# A nanobody against a DUF433 domain-containing protein

## The starting design

The starting design is a nanobody (VHH) that rests all three CDR loops and part of its framework against a DUF433 domain-containing protein from Bacteroidota. Every structure and outcome described here is a computed prediction, and none has been tested by experiment.

Target sequence: MYIYKNIISVEEGKRNGKPCIRDMRITVEDILRWLASGMSFEDIIQDFPELNKEDIVVALEFSANQQKRIFYDVAA

Starting nanobody sequence: QVQLQESGGGLVQPGGSLRLSCAASGDTDSIEDVGWYRQSPGKQRELVATISSDGRTNHVYSVKGRFTISRENAKNAWYLQMNSLKPEDTGVYYCHALSDDGDYSWGQGTQVTVSS

In silico complex, binder last:
Amino acid sequence: MYIYKNIISVEEGKRNGKPCIRDMRITVEDILRWLASGMSFEDIIQDFPELNKEDIVVALEFSANQQKRIFYDVAA
Amino acid sequence: QVQLQESGGGLVQPGGSLRLSCAASGDTDSIEDVGWYRQSPGKQRELVATISSDGRTNHVYSVKGRFTISRENAKNAWYLQMNSLKPEDTGVYYCHALSDDGDYSWGQGTQVTVSS
Repeated sequence: MYIYKNIISVEEGKRNGKPCIRDMRITVEDILRWLASGMSFEDIIQDFPELNKEDIVVALEFSANQQKRIFYDVAA
Repeated sequence: QVQLQESGGGLVQPGGSLRLSCAASGDTDSIEDVGWYRQSPGKQRELVATISSDGRTNHVYSVKGRFTISRENAKNAWYLQMNSLKPEDTGVYYCHALSDDGDYSWGQGTQVTVSS
């Protein structure tokens, strides 16, 4: 089931219900971890040529949107 | 970490068949997805087929009906059955494993040559 921009999907039993890219088993979390480890978009696509730049951008947008739903009580 | 080793490549005539094998060692219980990719000379590596830990498969259009990805019940080996081979199927075939924590590994590749 697509939940964001026809790119982010969720399916029960697939990667424990984590958001994935299209019909793949690549999760938004995987992409975030790869970027955090220092991989570029090009590095990721070289290892997963079925991904394109839009897939990665949309995964980042989706993640950023999730942060809008959570407000932390921070003492300044 | 997962280590992968491909085998079963070779020279075959058009219309022939080959079965590629991918043997995994290391943390094989964590594998979520295994894929076969191929690379022709002068081209970028491309996806051929995937099989998920739940047994679901996906094949790219150019190989659909001719290639079948499968998994051995012991969970340490994956196969690509290649039938009705064409000269355009020539290339180095790589096994790829994606683990449940996002780590991934490539094999060293096995050469497939389809030529009369």

Residues are numbered sequentially along each chain, with no antibody numbering scheme, and all mutations are in the binder.

CDR1 and CDR2 surround target Arg25: binder Glu32 and Asp54 form salt bridges with it, while Asp33 and Ser52 lie against it. Nearby, binder Arg56 pairs with target Glu11. CDR3 reaches from target Arg15 across Trp34, Asp47 and Phe48, and the framework meets target Asp47, Pro49 and Glu50.

## CDR3 near target Arg15 and Trp34

Round 1 tries S99L, and predicted binding is far weaker. Binder Ser99 only grazes target Arg15, yet with leucine the model cannot place the nanobody reliably. So slight a contact does not explain the loss; the loop may need a small or polar residue here to hold its shape.

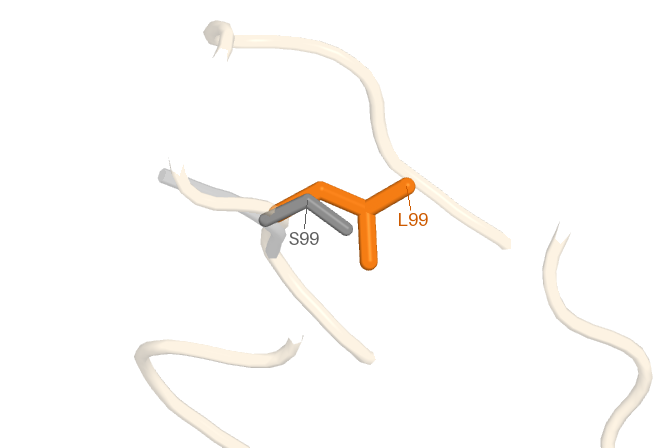
S99L on the earlier pose, with the old side chain gray, the new one orange and no target residue (blue in other close-ups) near enough to draw. Throughout, dashed lines are the polar contacts of just the one model drawn; the text follows the consensus of the predictions, so the two can differ.

Round 2 combines D54W + S99F + G102Q, and predicted affinity decreases sharply, with no dependable pose. Tryptophan removes the charge that pairs binder Asp54 with target Arg25. Phenylalanine adds bulk at 99, and glutamine replaces the glycine whose backbone hydrogen-bonds to target Trp34. Any of these could be responsible.

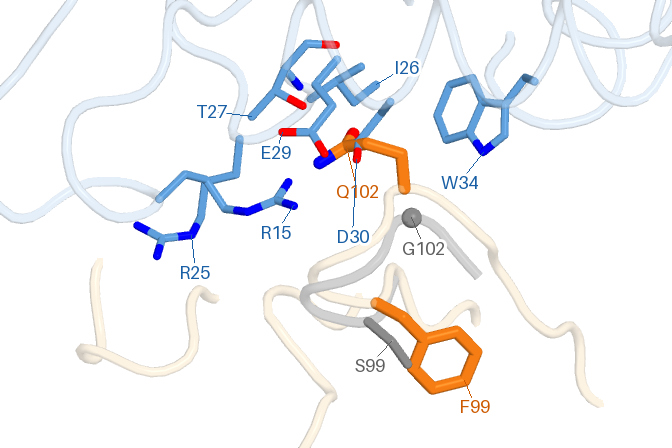
G102Q and S99F on the earlier pose, with target residues including Arg15, Asp30 and Trp34.

Round 3 makes G102S alone, and predicted binding is about unchanged. Binder Ser102 keeps the backbone bond to target Trp34, adds a hydrogen bond to target Asp30 and touches target Arg33. Meanwhile, target Arg25 gains a salt bridge with binder Asp33 but loses those with Glu32 and Asp54, along with its contact with Ser52. Gains and losses seem to cancel, and glycine stays.

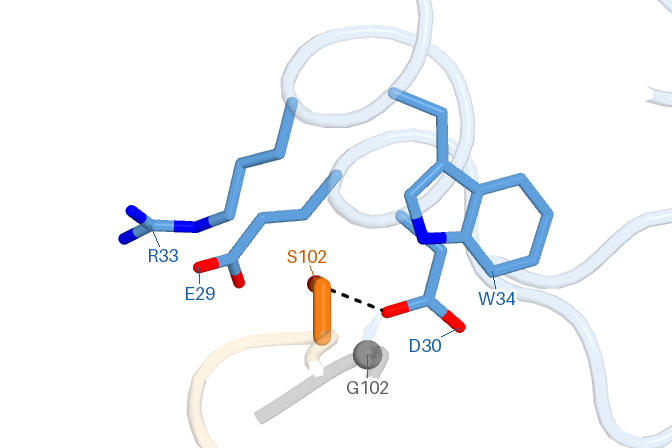
G102S beside target Glu29, Asp30, Arg33 and Trp34.

## CDR2 beside target Glu11 and Arg25

With R56M in round 4, the design is much less likely to bind, by the model. Methionine has much of arginine's length but no charge, so it cannot keep the salt bridge to target Glu11. The placement becomes uncertain, suggesting that this charge pair helps anchor CDR2.

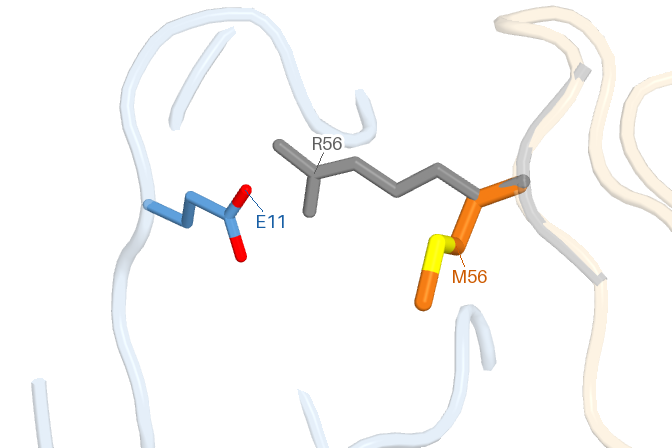
R56M on the earlier pose, next to target Glu11.

Round 5 brings S53G + S99D + G102E, and the predicted effect is strongly negative. Binder Ser53 and Ser99 have only faint contact with target Arg25 and Arg15, respectively. Glycine may loosen CDR2, and the new acids may sit poorly in an already acidic CDR3 near target Asp30, but no trustworthy structure emerges to test either idea.

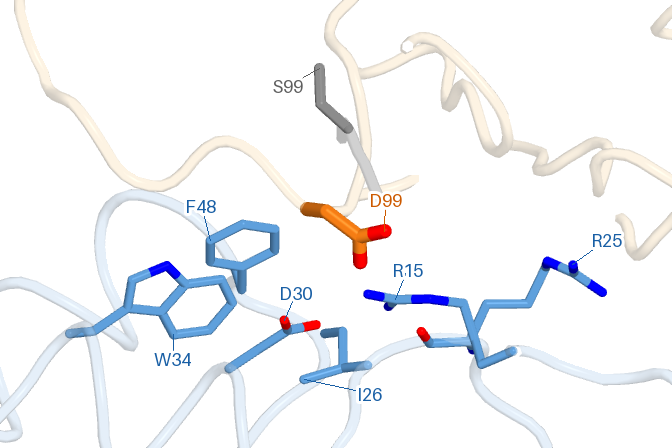
S99D on the earlier pose, with target residues including Arg15, Arg25 and Asp30.

In round 6, S52A makes predicted binding stronger. Binder Ala52 rests against target Arg25 just as serine does, so the contacts do not show why. A methyl group may suit the nonpolar stem of arginine better than a hydroxyl with no partner on the target. This variant becomes the best design so far.

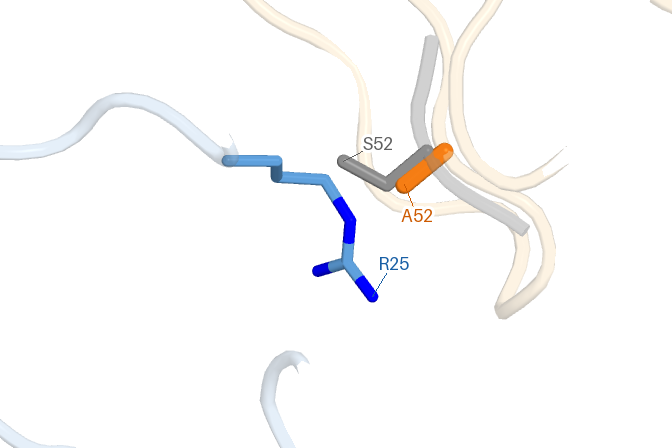
S52A next to target Arg25.

## CDR1 and the surface facing binder position 98

Round 7 adds E32D + N58K + L98Y, and predicted affinity decreases. Beforehand, binder Glu32 lies against target Arg15 and pairs with Arg25, Asn58 just reaches target Asp23, and Leu98 loosely faces a patch that includes target Ile26, Asp30, Trp34 and Phe48. The variant has no well-defined pose, so the effects of the shorter acid, added positive charge and larger ring cannot be separated.

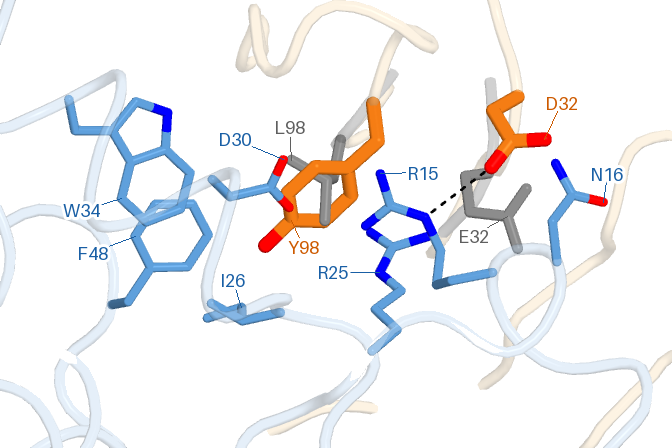
L98Y and E32D, with target residues including Arg15, Arg25, Asp30 and Trp34.

For E32D + L98Y + G102S in round 8, predicted binding is much weaker. The model again settles on no clear arrangement. Binder Ser102 reaches target Asp30 in round 3, and position 98 faces that same residue, so enlarging both side chains might crowd it.

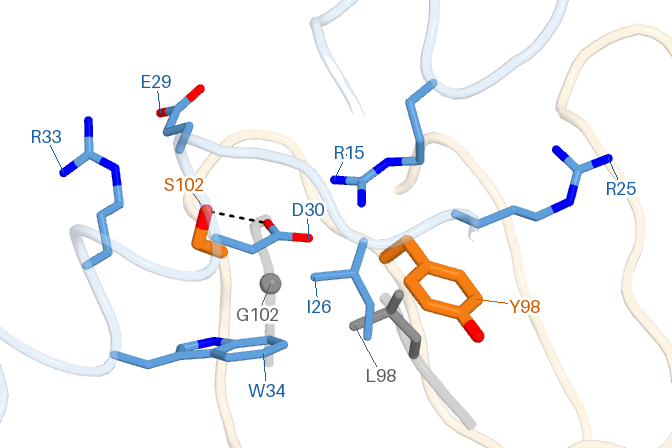
L98Y and G102S, with target residues including Arg15, Asp30, Arg33 and Trp34.

Round 9 tests D33Q, and predicted affinity increases greatly. Binder Asp33 lies against target Arg25 without forming a salt bridge, and Gln33 touches it only lightly, so added contact is not the explanation. With binder Glu32 and Asp54 already pairing with that arginine, another acid may mainly bring repulsion and the cost of shedding water. Gln33 joins Ala52 in the best design so far.

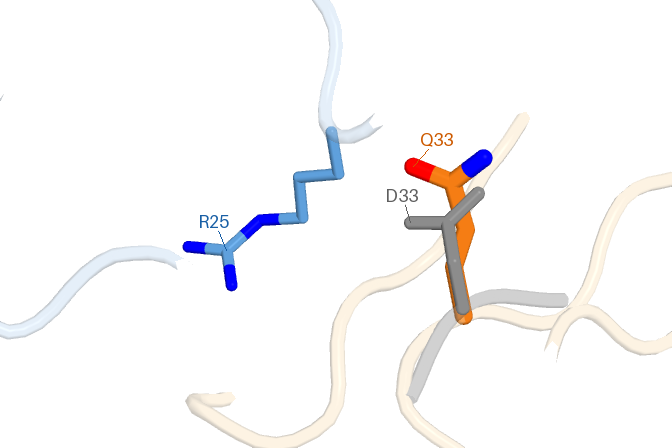
D33Q next to target Arg25.

Round 10 makes L98F + S99A + Y104R, and the design is less likely to bind, by the model. Binder Phe98 sits more snugly than leucine against target Arg25, Ile26 and Phe48, while Ala99 still skims target Arg15. Binder Arg104 replaces tyrosine's hydrogen bond to target Asp47 with a salt bridge, keeps contact with Trp34 and Phe48, and reaches Met39. Binder Glu32 also gains a salt bridge to target Arg15. These apparent gains leave the decline unexplained, although the target's aromatic patch may prefer a ring at 104.

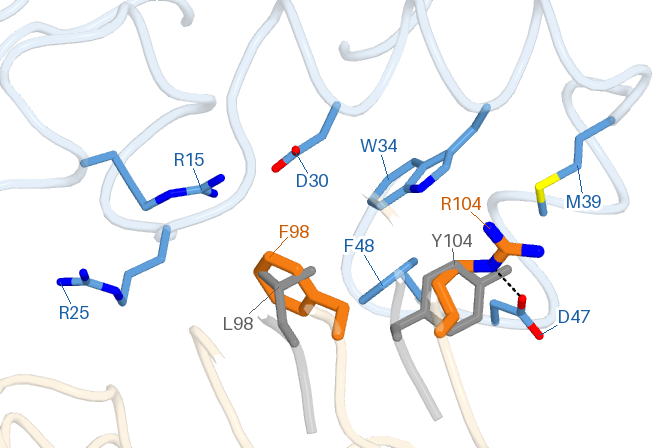
Y104R and L98F, with target residues including Trp34, Met39, Asp47 and Phe48.

Round 11, E32Q + R56Q + L98W, has a large negative predicted effect, and the nanobody docks differently. The glutamines remove the salt bridges from binder 32 to target Arg25 and from binder 56 to target Glu11. Binder Gln56 now hydrogen-bonds to target Arg25, while Gln32 ends up near target Arg33 and Trp98 against target Arg33 and Ala36. Lost charge pairs, the bulky ring or both may drive the shift.

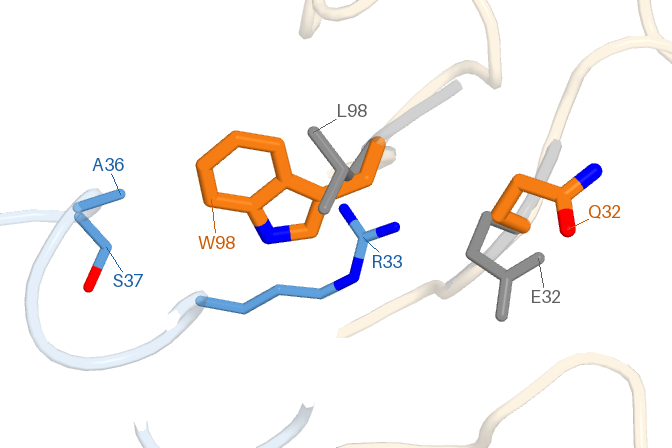
L98W and E32Q, with the old binder laid onto the new pose beside target Arg33, Ala36 and Ser37.

Round 12 applies E32D + N58K + L98Y to the design carrying Gln33, and predicted binding is stronger. Binder Asp32 forms salt bridges with both target Arg15 and Arg25. Binder Lys58, where asparagine has no steady contact, pairs with target Asp23 and hydrogen-bonds to its backbone. Binder Tyr98 fills the patch that leucine only brushes, contacting target Ile26, Trp34 and Phe48 and hydrogen-bonding to Arg15, Asp30 and the Thr27 backbone. Binder His96 also gains a bond to the backbone of target Asp47.

The three mutations share the credit, and all enter the best design so far. This variant differs from that of round 7 only at position 33, so the set's predicted value depends on its surroundings. Perhaps Asp32 fits poorly beside another aspartate.

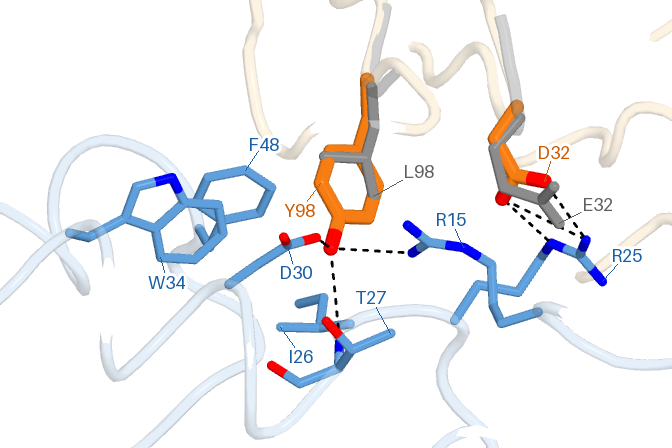
L98Y and E32D, with target residues including Arg15, Arg25, Thr27, Asp30 and Trp34.

## The loops around target Asp30 and Arg25

Round 13 returns to G102S, and predicted affinity decreases steeply. Binder Gly102 bonds through its backbone to target Trp34, whereas the serine variant cannot be positioned with confidence. The same mutation is neutral in round 3, with leucine at 98. Binder Tyr98 now engages target Asp30, so serine may be competing for that space.

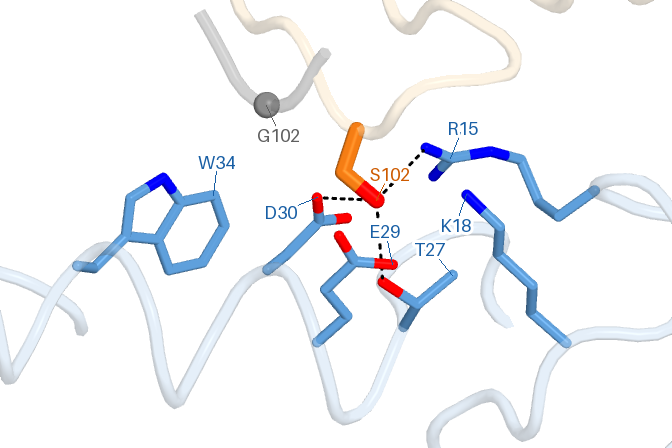
G102S, with target residues including Thr27, Asp30 and Trp34.

After D32N + D54Y + Y98W in round 14, the design is far less likely to bind, by the model, and its pose is unresolved. The mutations remove both binder acids that pair with target Arg25, as well as the tyrosine hydroxyl that suits the polar groups around position 98. Their separate costs are unknown.

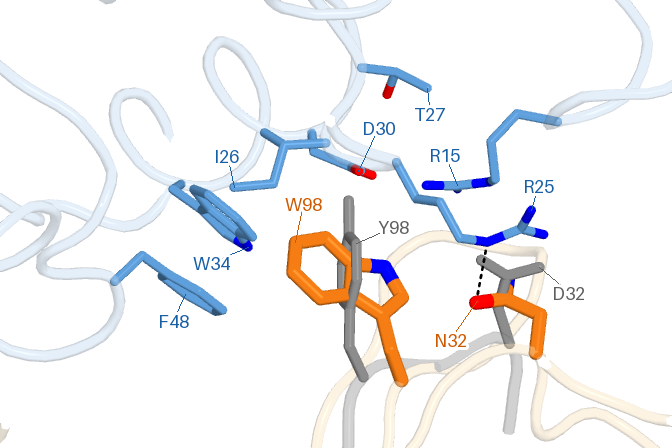
Y98W and D32N, with target residues including Arg15, Arg25, Asp30 and Trp34.

Round 15 tries S30G, and the predicted effect is negligible. Neither serine nor glycine at this CDR1 position makes lasting contact with the target, which fits the result. Binder Ser30 is retained.

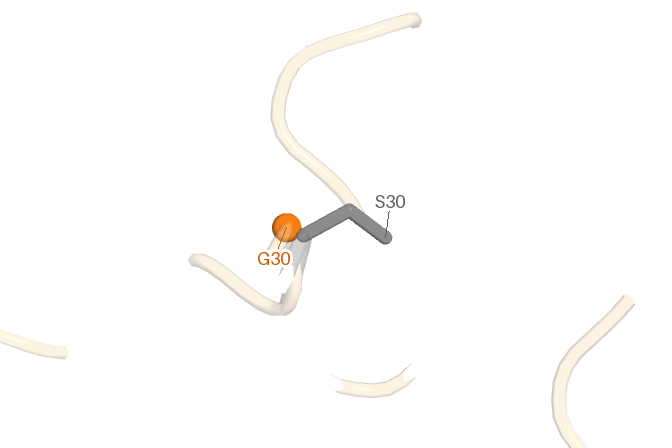
S30G, with no target residue close enough to draw.

Round 16 combines D29S + D54E + G102S, and predicted binding is far weaker, with no reliable placement. Binder Asp29 has no regular partner on the target, and glutamate preserves the charge that binder Asp54 offers target Arg25. G102S is the likeliest cause, since it produces a large loss by itself on this design.

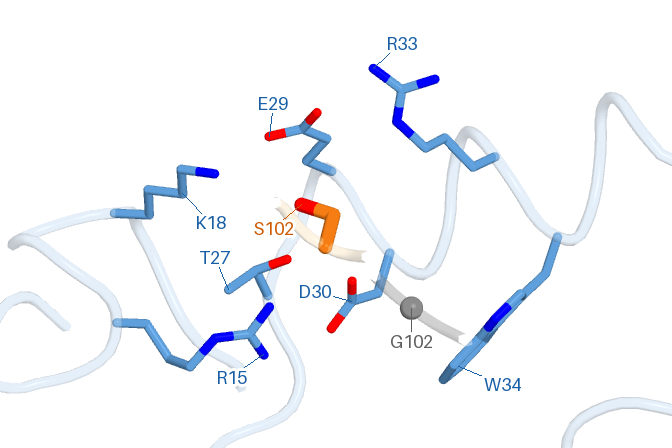
G102S, with target residues including Arg15, Asp30, Arg33 and Trp34.

D54E alone, in round 17, leaves predicted affinity essentially level. Binder Glu54 keeps the salt bridge to target Arg25, suggesting that the flexible arginine accommodates either length of acid. Asp54 stays.

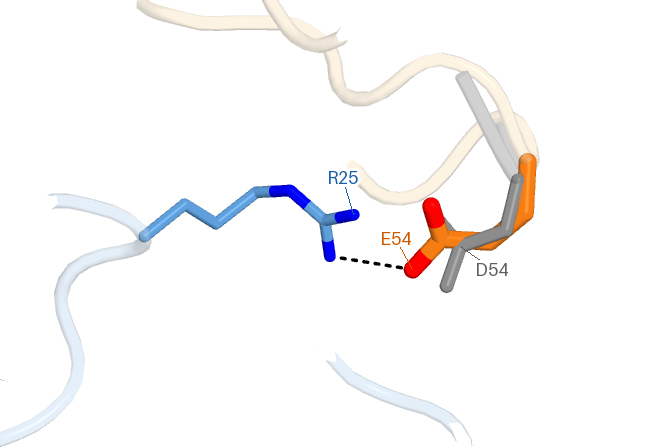
D54E next to target Arg25.

In round 18, D32P has a strongly negative predicted effect, and the model finds no convincing pose. Proline cannot make the salt bridges from binder Asp32 to target Arg15 and Arg25. It also constrains the CDR1 backbone, so both charge and loop shape may contribute.

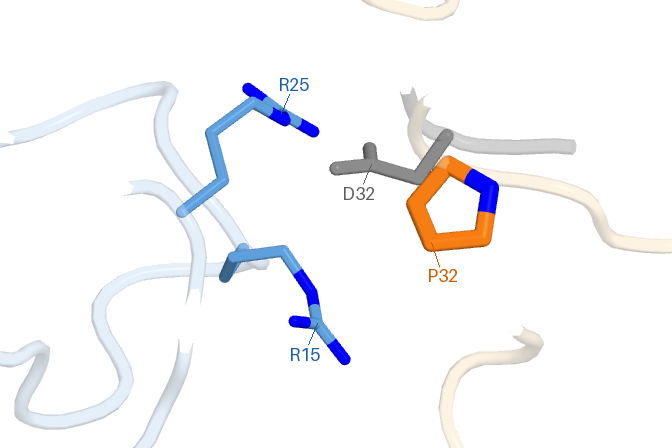
D32P beside target Arg15 and Arg25.

With D54E + G102S + Y104V in round 19, predicted affinity decreases greatly. Binder Glu54 still pairs with target Arg25. Binder Val104 touches target Asp47 and Phe48 but loses tyrosine's hydrogen bond to Asp47 and its contact with Trp34. As binder Ser102 bonds to target Asp30, Tyr98 loses its packing against target Arg15 and its bond to the Thr27 backbone, and binder Asp100 loses its backbone bond to Arg15. This fits the idea that Ser102 disturbs Tyr98, though valine may add to the cost.

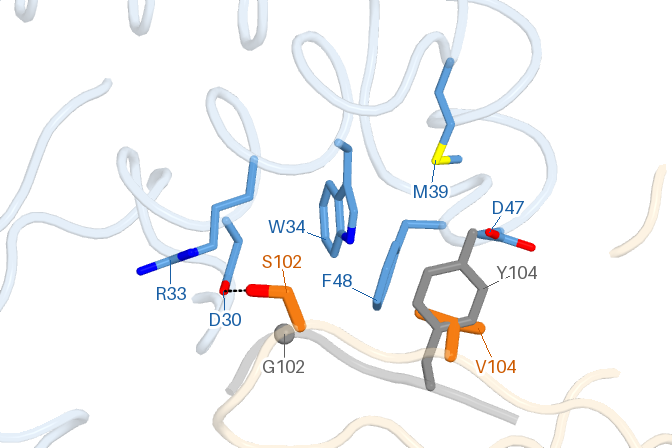
Y104V and G102S, with target residues including Asp30, Trp34, Asp47 and Phe48.

## The whole interface

The best design overall comes from round 12 and carries E32D + D33Q + S52A + N58K + L98Y. Its interface is modelled with confidence, and its predicted binding is far stronger than that of the starting design.

Final nanobody sequence: QVQLQESGGGLVQPGGSLRLSCAASGDTDSIDQVGWYRQSPGKQRELVATIASDGRTKHVYSVKGRFTISRENAKNAWYLQMNSLKPEDTGVYYCHAYSDDGDYSWGQGTQVTVSS

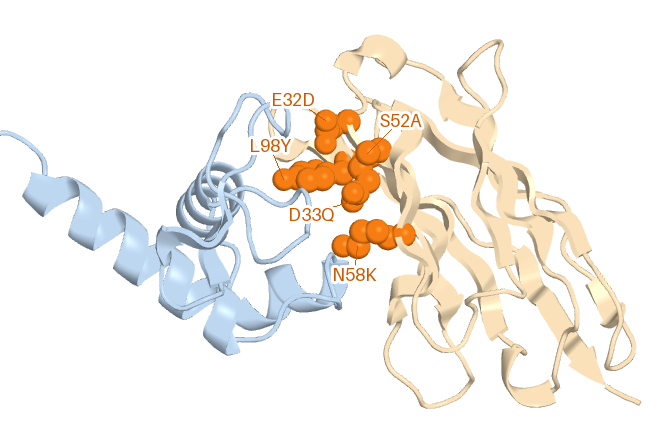
The final complex, with the target pale blue, the binder pale orange and the side chains that differ from the start as orange spheres.

## What this target wants from a binder

The predictions favor well-placed charge pairs. Acids at binder 32 and 54 meet target Arg25, with Asp32 also reaching Arg15 and either acid serving at 54. Beside them, neutral Gln33 and small, nonpolar Ala52 are preferred. Binder Arg56 answers target Glu11, and Lys58 answers target Asp23.

In CDR3, the predictions favor tyrosines, whose rings and hydroxyls suit a mixed aromatic and polar surface. Binder Tyr98, gained together with Asp32 and Lys58 once Gln33 is present, lies among target Arg15, Ile26, Asp30, Trp34 and Phe48. Binder Tyr104 covers target Trp34, Asp47 and Phe48. Binder Tyr37, Leu47, His96 and Trp106 complete the interface along target residues 47 to 50, though no round varies them.

The predictions argue against removing the charge at binder 56, placing proline at 32, restoring aspartate at 33, putting a bulky hydrophobic residue at 99, or replacing Gly102 when Tyr98 is present. They also discourage judging a mutation by its new contacts alone, or assuming that its effect carries over once nearby residues change.